# Fitting a helical minibinder to a polyketide cyclase family protein

How do you cover a surface where greasy side chains sit among glycines and positive charges, spread over helix, strand and loop? That was the problem posed to a 65-residue minibinder by this target, an Actinomycetes protein of the polyketide cyclase / dehydrase and lipid transport family. All structures and binding effects here were computed, and only experiments could confirm them.

Target sequence: MTTNSVTAERRIAAAQGVVWEVVTDLRGMERTLSGVSKVEVLAGEQFGVGSRWRETRRMFGKDATEEMWVTECEAPERYVVEAESHGTHYVSEWVLRADGPITTTVRMTFSGTPTGGAAGFLAKVMGRLGAGAVRKAIAKDLEDVAAAAEGR

Starting binder: SEEEAAAAERELKADVREGFRDAVRDYRPSPEQLAQLRALERRVLRMDGLELRQLLMKSNAAAPD

Predicted starting complex, target first:
């Protein structure tokens, strides 16, 4: 059984510190990410290991809420967010690479570890469709981060 | 709005239909696999948008690469 992961990147015309402040501002997330309708911070006065929040997204006319927590944080370059939902453990790794004083590339890697699963042709097909949907969702979030970081 | 939600669901299902077409093209399934794939396609396209989105997220985590 192998863990499937999806990676998306976006180059942002902003300094690494500016991008870091945008992506780690949990209370500002409702304004930054167009898909997020509510954020409830549960732990962590400052963003770092142990930060925990509930994030609600409005999708298809319905609300979906996930509880998330930070397990690794190396400011201003990298952090890891984890979640557990319906028997699957999800891990999102965010890496910020300074390409110059006013340019940053953000890479987000989303993966999951199932608690069980079968290999096979149909699972392979569904996994491929799932990876596509995840990549599209990540790209939208990164577009929103870029807009916020660039002052748009 | 209900119109935006319906449009989003239509778009997701269009992407899913395209994904099934791509799977047939790329994986060249056997006749038995194709029958299974078409049955799966019918089942997932009857799901509502949120249910289908959640299935896709779970399927991404569960499938081998």
């Amino acid at each position: 059984m192998t863990t499937n992961s999806v990676t998306a990147e976006r180059r942002i015309a902003a300094a690494q510190g500016v991008v870091w402040e945008v992506v780690t501002d949990l209370r500002g997330m409702e304004r930054t990410l167009s898909g997020v309708s509510k954020v409830e911070v549960l732990a962590g006065e400052q963003f770092g290991v142990g930060s925990r929040w509930r994030e609600t997204r409005r999708m298809f006319g319905k609300d979906a809420t996930e509880e998330m927590w930070v397990t690794e944080c190396e400011a201003p370059e990298r952090y890891v967010v984890e979640a557990e939902s319906h028997g699957t453990h999800y891990v999102s790794e965010w890496v910020l690479r300074a390409d110059g004083p006013i340019t940053t590339t953000v890479r987000m890697t989303f993966s999951g570890t199932p608690t069980g699963g079968a290999a096979g042709f149909l699972a392979k097909v569904m996994g491929r469709l799932g990876a596509g949907a995840v990549r599209k969702a990540i790209a939208k979030d990164l577009e929103d981060v870029a807009a916020a970081a660039e002052g748009r | 709005s209900e119109e935006e939600a319906a449009a989003a669901e239509r778009e997701l299902k269009a992407d899913v239909r395209e994904g099934f077409r791509d799977a047939v093209r790329d994986y060249r399934p056997s006749p038995e696999q194709l029958a299974q794939l078409r049955a799966l396609e019918r089942r997932v396209l009857r799901m509502d948008g949120l249910e289908l989105r959640q299935l896709l997220m779970k399927s991404n985590a569960a499938a081998p690469d």

Each design was made from the template, meaning the best binder up to that point.

## L56Y

Following L56Y, predicted binding was sharply reduced. Binder Leu56, in helix 3, had rested against target Leu129, Gly130 and Ala133. The variant could not be placed reliably, so crowding by the larger, more polar tyrosine was only an inference.

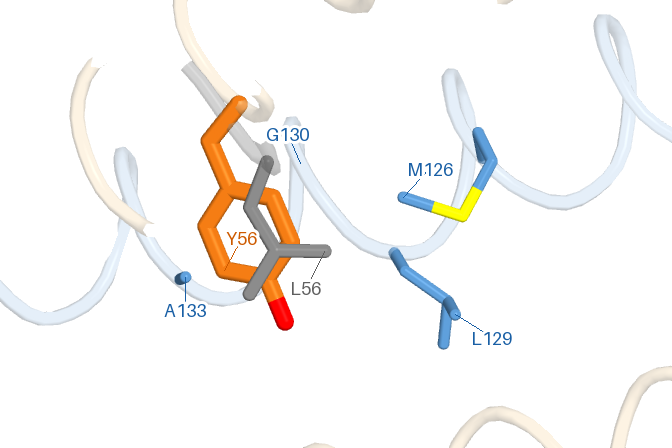
L56Y near target Leu129 and Gly130, with the old side chain gray, the new one orange and target residues blue. Each close-up shows one of several predicted models, with close polar atoms joined by dashes; the text follows the consensus of the predictions, so the two can differ.

## N60F

With N60F, binding was expected to increase. Binder Asn60, in helix 3, had touched target Gly130, Ala131 and Val134. Phenylalanine kept these, reached target strand residues Asn4, Ser5, Val6, Phe110 and Ser111, and made a backbone hydrogen bond to Asn4. The ring probably filled a largely nonpolar gap between helix and sheet. This became the template.

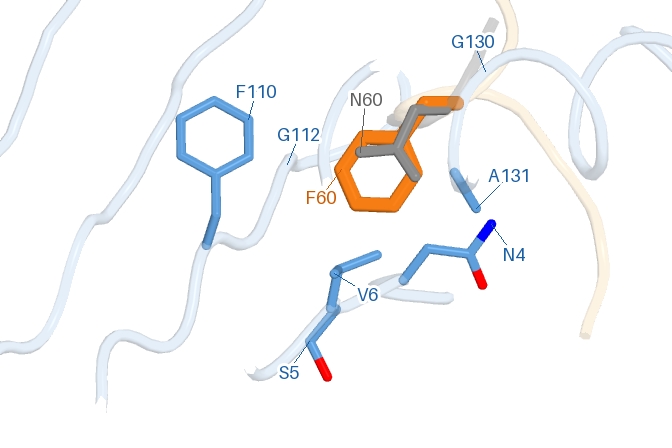
N60F among target Asn4, Val6, Phe110 and Gly130.

## G19Q/S59D/F60H

The modelled interface after G19Q/S59D/F60H was less stable. Binder Gln19 settled against target Leu129, but His60 lost target Ser5 and Val6, and Asp59 put a charge beside target Met126. Either could have hurt, as could the lost salt bridge from binder Glu11 to target Lys136.

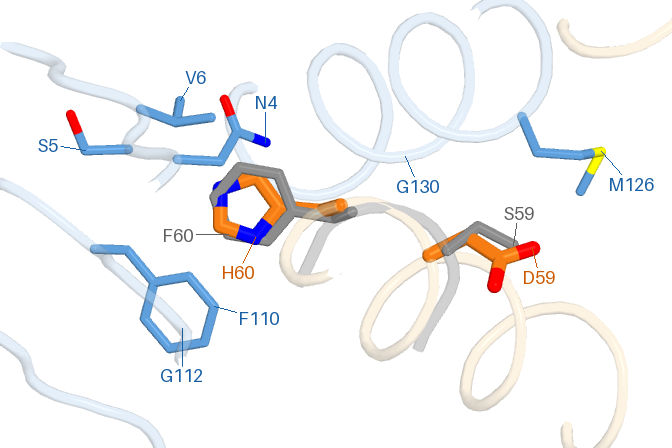
F60H and S59D with target Val6, Phe110 and Met126.

## L12Y

For L12Y, the prediction was essentially unchanged affinity. Both side chains lay against the target's loop residue Phe60 (distinct from the binder's Phe60). Binder Gln54 gained a hydrogen bond to target His86, while binder Ala8 and Arg53 left target Phe60, perhaps an even trade. The template kept leucine.

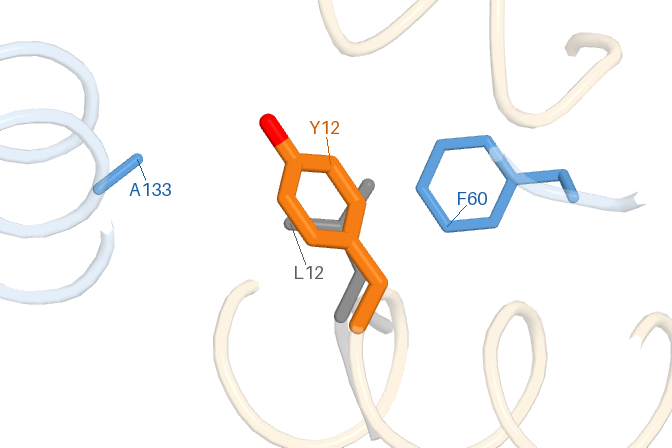
L12Y beside target Phe60 and Ala133.

## L50F

Following L50F, computed binding was about the same. Binder residue 50 stayed on target Lys62 and exchanged target Met59 for Phe60 and Ala64, apparently relocating its packing without improving it. The substitution was not kept.

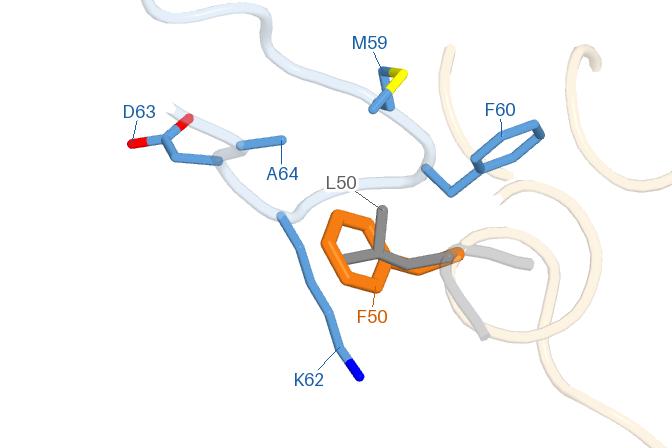
L50F near target Met59, Phe60, Lys62 and Ala64.

## D15E

With D15E, binding was expected to stay level. Either acid on binder helix 1 formed a salt bridge with target Lys136, and glutamate's extra packing there brought no clear benefit. Aspartate stayed.

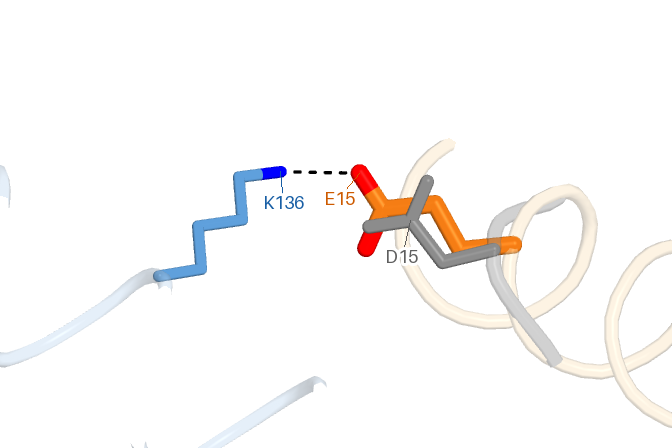
D15E facing target Lys136.

## K58R

The modelled interface after K58R was about as stable as before. Binder Lys58 only grazed target His86, Thr88 and Tyr90, and arginine remained similarly peripheral with the same charge. The template was unchanged.

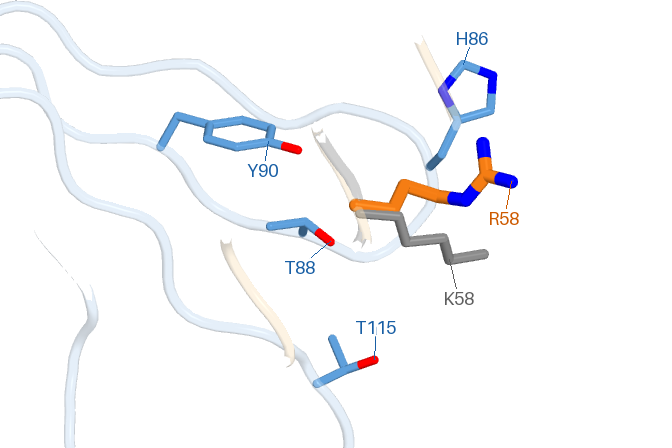
K58R near target His86, Thr88 and Tyr90.

## Q33L

For Q33L, the prediction was a loss of affinity. Both residues, on binder helix 2, leaned on target Phe121. Leucine would seem a natural partner for that ring, and the contacts did not explain the loss.

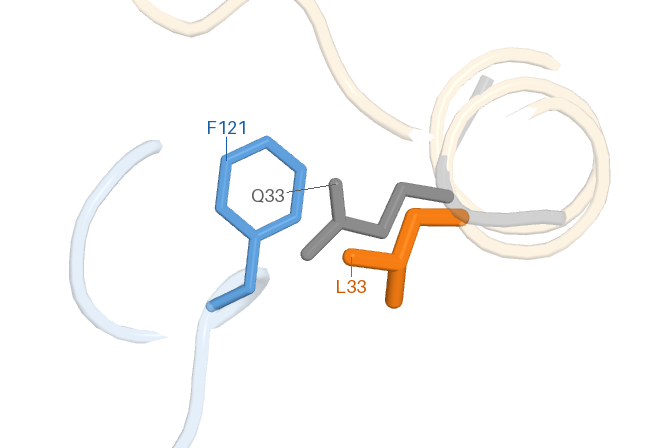
Q33L beside target Phe121.

## L37F/L40K/L56D

Following L37F/L40K/L56D, predicted binding was greatly reduced, and no dependable bound arrangement emerged. These binder leucines had covered target Phe121, Leu122, Val125, Met126, Leu129 and Gly130. Burying charges on that oily stretch was probably costly, though the individual effects could not be separated.

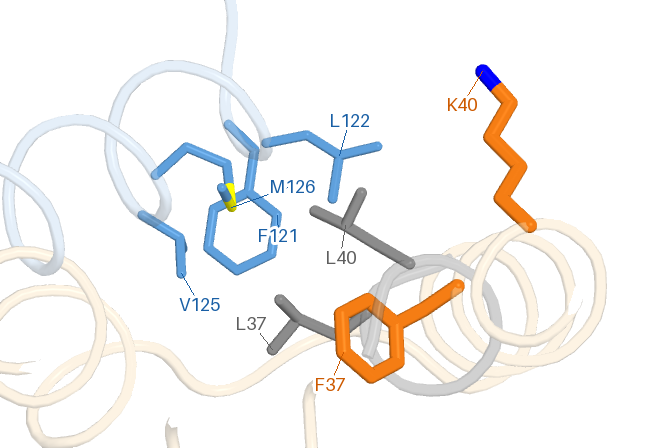
L37F and L40K laid onto the earlier design's pose, with target Phe121, Leu122, Val125 and Met126.

## L55S/L56R/A63S

With L55S/L56R/A63S, binding was expected to fall steeply. Binder Ser55 kept little of leucine's contact with target Met126, and Ser63 lost a backbone hydrogen bond to target Asn4. Binder Arg56 hydrogen-bonded to the backbone of target Leu129, which apparently could not repay the lost nonpolar packing.

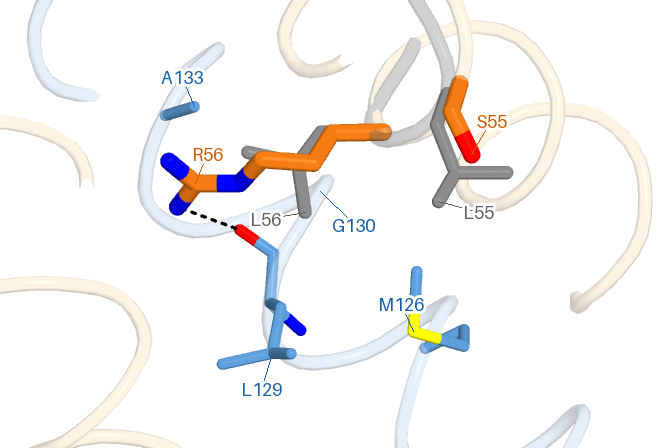
L56R and L55S with target Met126, Leu129 and Ala133.

## D26E/K58I/S59A

The modelled interface after D26E/K58I/S59A was roughly as stable as the template's. Binder Glu26 preserved the salt bridge to target Arg128, and Ala59 still met target Met126. Binder Ile58 added packing on target His86 without evident reward, and none was carried forward.

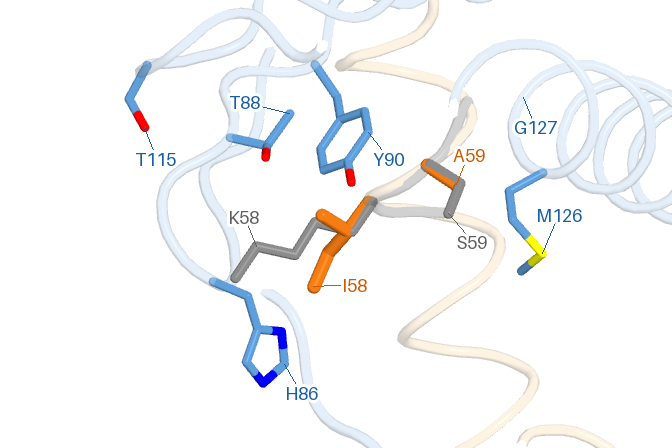
K58I and S59A near target His86 and Met126.

## D15F/L50A/L55F

For D15F/L50A/L55F, predicted affinity dropped. Binder Phe15 reached target Leu129, Gly132 and Ala133 but gave up the salt bridge to Lys136. Binder Ala50 lost target Met59, while Phe55 stayed on target Met126. The losses plausibly outweighed the new aromatic packing.

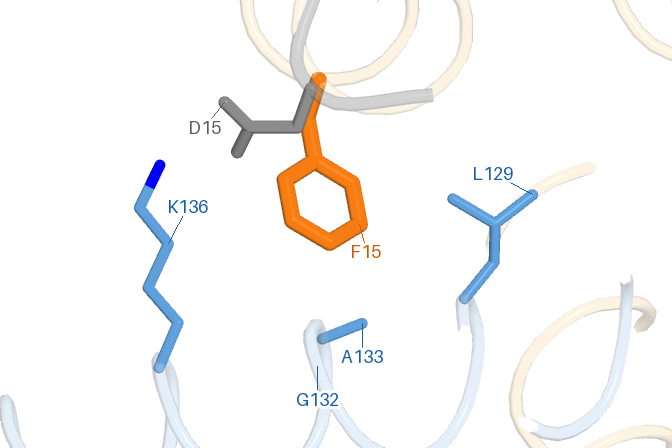
D15F among target Leu129, Gly132, Ala133 and Lys136.

## A8L/E11K/L12I

Following A8L/E11K/L12I, computed binding was reduced. Binder Leu8 and Ile12 still met target Phe60, but Lys11 replaced a salt bridge with a positive charge near target Lys136. Repulsion was a likely contributor, though it was not tested alone.

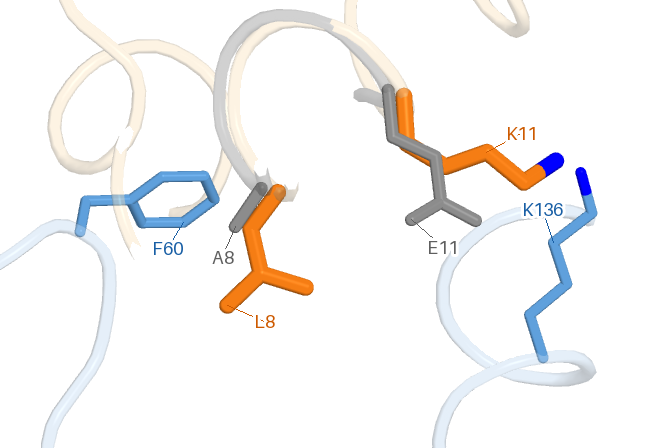
A8L and E11K with target Phe60 and Lys136.

## A5V

With A5V, binding was expected to hold steady. Valine on binder helix 1 touched target Phe60 as alanine had, its extra carbons finding no new partner. Alanine was retained.

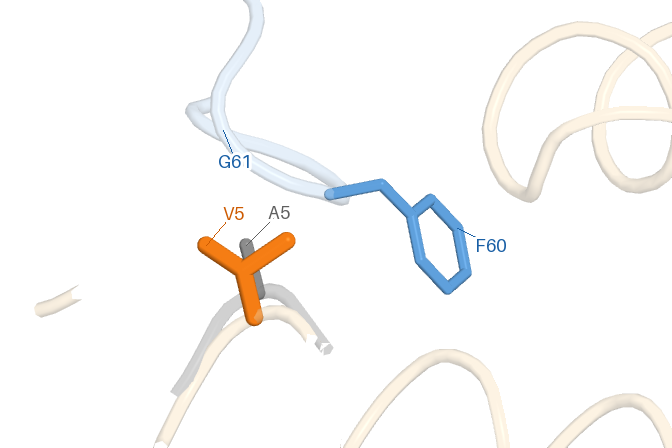
A5V beside target Phe60 and Gly61.

## A61F

The modelled interface after A61F was less stable. Binder Ala61 had sat on target Gly112, and phenylalanine also reached target Thr88, Tyr90, Phe110 and Ser111. However, binder Phe60 lost target Ser111, suggesting that the adjacent rings competed for space. More contacts need not mean a better fit.

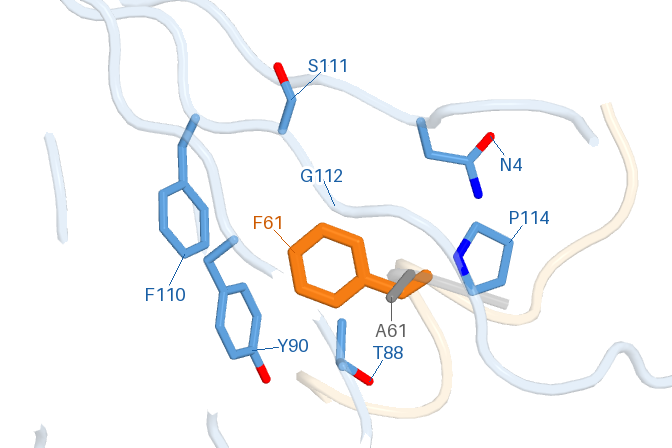
A61F among target Thr88, Tyr90, Phe110 and Gly112.

## L12Y/R53M/S59G

For L12Y/R53M/S59G, the prediction was a gain of affinity. Binder Tyr12 stayed on target Phe60, residue 53 moved from target Phe60 to Met59, and Gly59 only brushed target Met126 and Gly127. Binder Glu11 lost its salt bridge.

Because L12Y alone had been neutral, the gain probably involved the other substitutions or the combination. Removing arginine's charge from a nonpolar patch was one possible reason. This became the template.

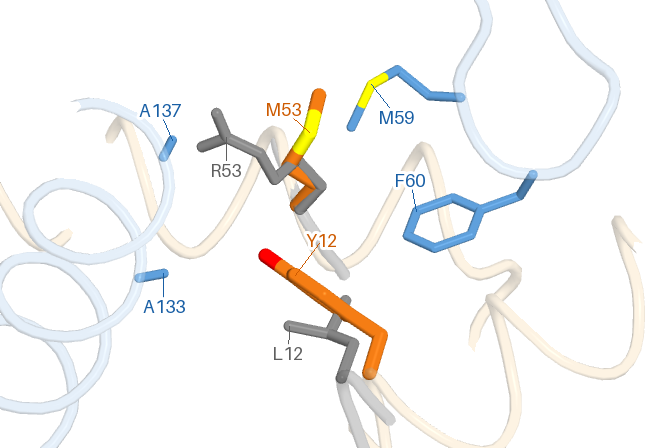
R53M and L12Y with target Met59 and Phe60.

## A5M

Following A5M, predicted binding was reduced. Binder Met5 merely skimmed target Gly61, and binder positions 5, 8 and 9 all lost target Phe60. Unlike compact alanine or valine, the long side chain may have displaced this end of helix 1.

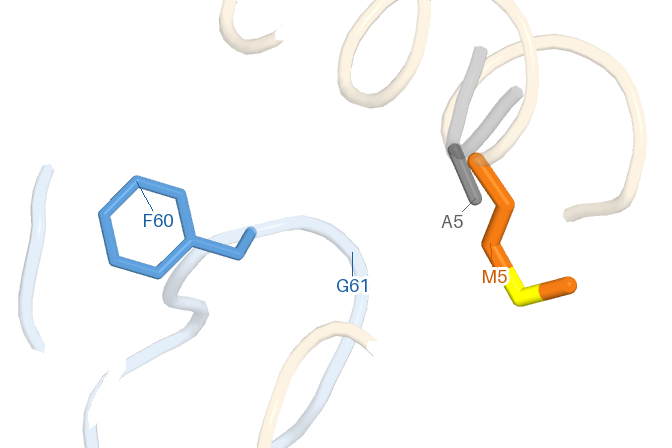
A5M near target Phe60 and Gly61.

## D22N/A23I/Y27E

With D22N/A23I/Y27E, binding was expected to decrease greatly. Binder Tyr27 had spanned target Phe121, Lys124, Val125 and Arg128. Glutamate formed salt bridges with the two basic residues but abandoned the nonpolar pair. Binder Ile23 broadened its contacts, Asn22 stayed marginal, and the start of helix 1 left target Phe60. Lost aromatic coverage and crowding at position 23 were both plausible causes.

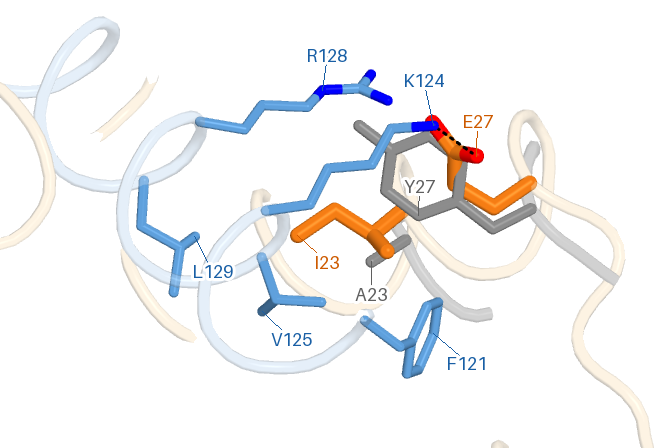
Y27E and A23I with target Phe121, Lys124, Val125 and Arg128.

## L12Y/R53M/S59G/N60F

The best design combined N60F with L12Y/R53M/S59G. It was predicted to bind far better than the starting binder, with a confidently modelled interface.

Final binder: SEEEAAAAEREYKADVREGFRDAVRDYRPSPEQLAQLRALERRVLRMDGLELMQLLMKGFAAAPD

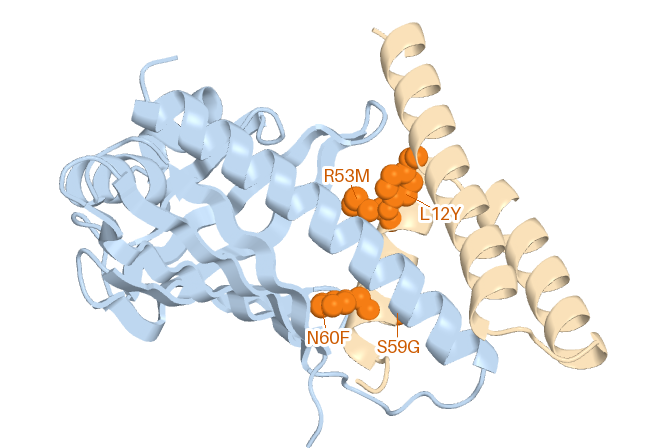
The final complex, with the target pale blue, the binder pale orange and side chains that differ from the start as orange spheres.

## What this target wants from a binder

The predictions favored nonpolar coverage of the target helix from Phe121 to Leu129, supplied by binder Phe20, Tyr27 and leucines 37, 40, 55 and 56. The clearest single gain came from phenylalanine at binder position 60, bridging the target's helix and sheet, with a small alanine preferred at 61.

Around target Met59 and Phe60, they favored a compact residue at binder position 5 and accepted leucine or an aromatic at 12 and 50. Binder Met53 and Gly59 were supported only in combination. Acids at binder positions 15, 26 and 48 complemented target Lys136, Arg128 and Lys62, respectively.

The predictions disfavored binder Tyr56, Phe61, Met5 and Leu33 individually. Combined substitutions also argued against charging the interface leucines, replacing binder Tyr27 with an acid, or placing a positive charge beside target Lys136.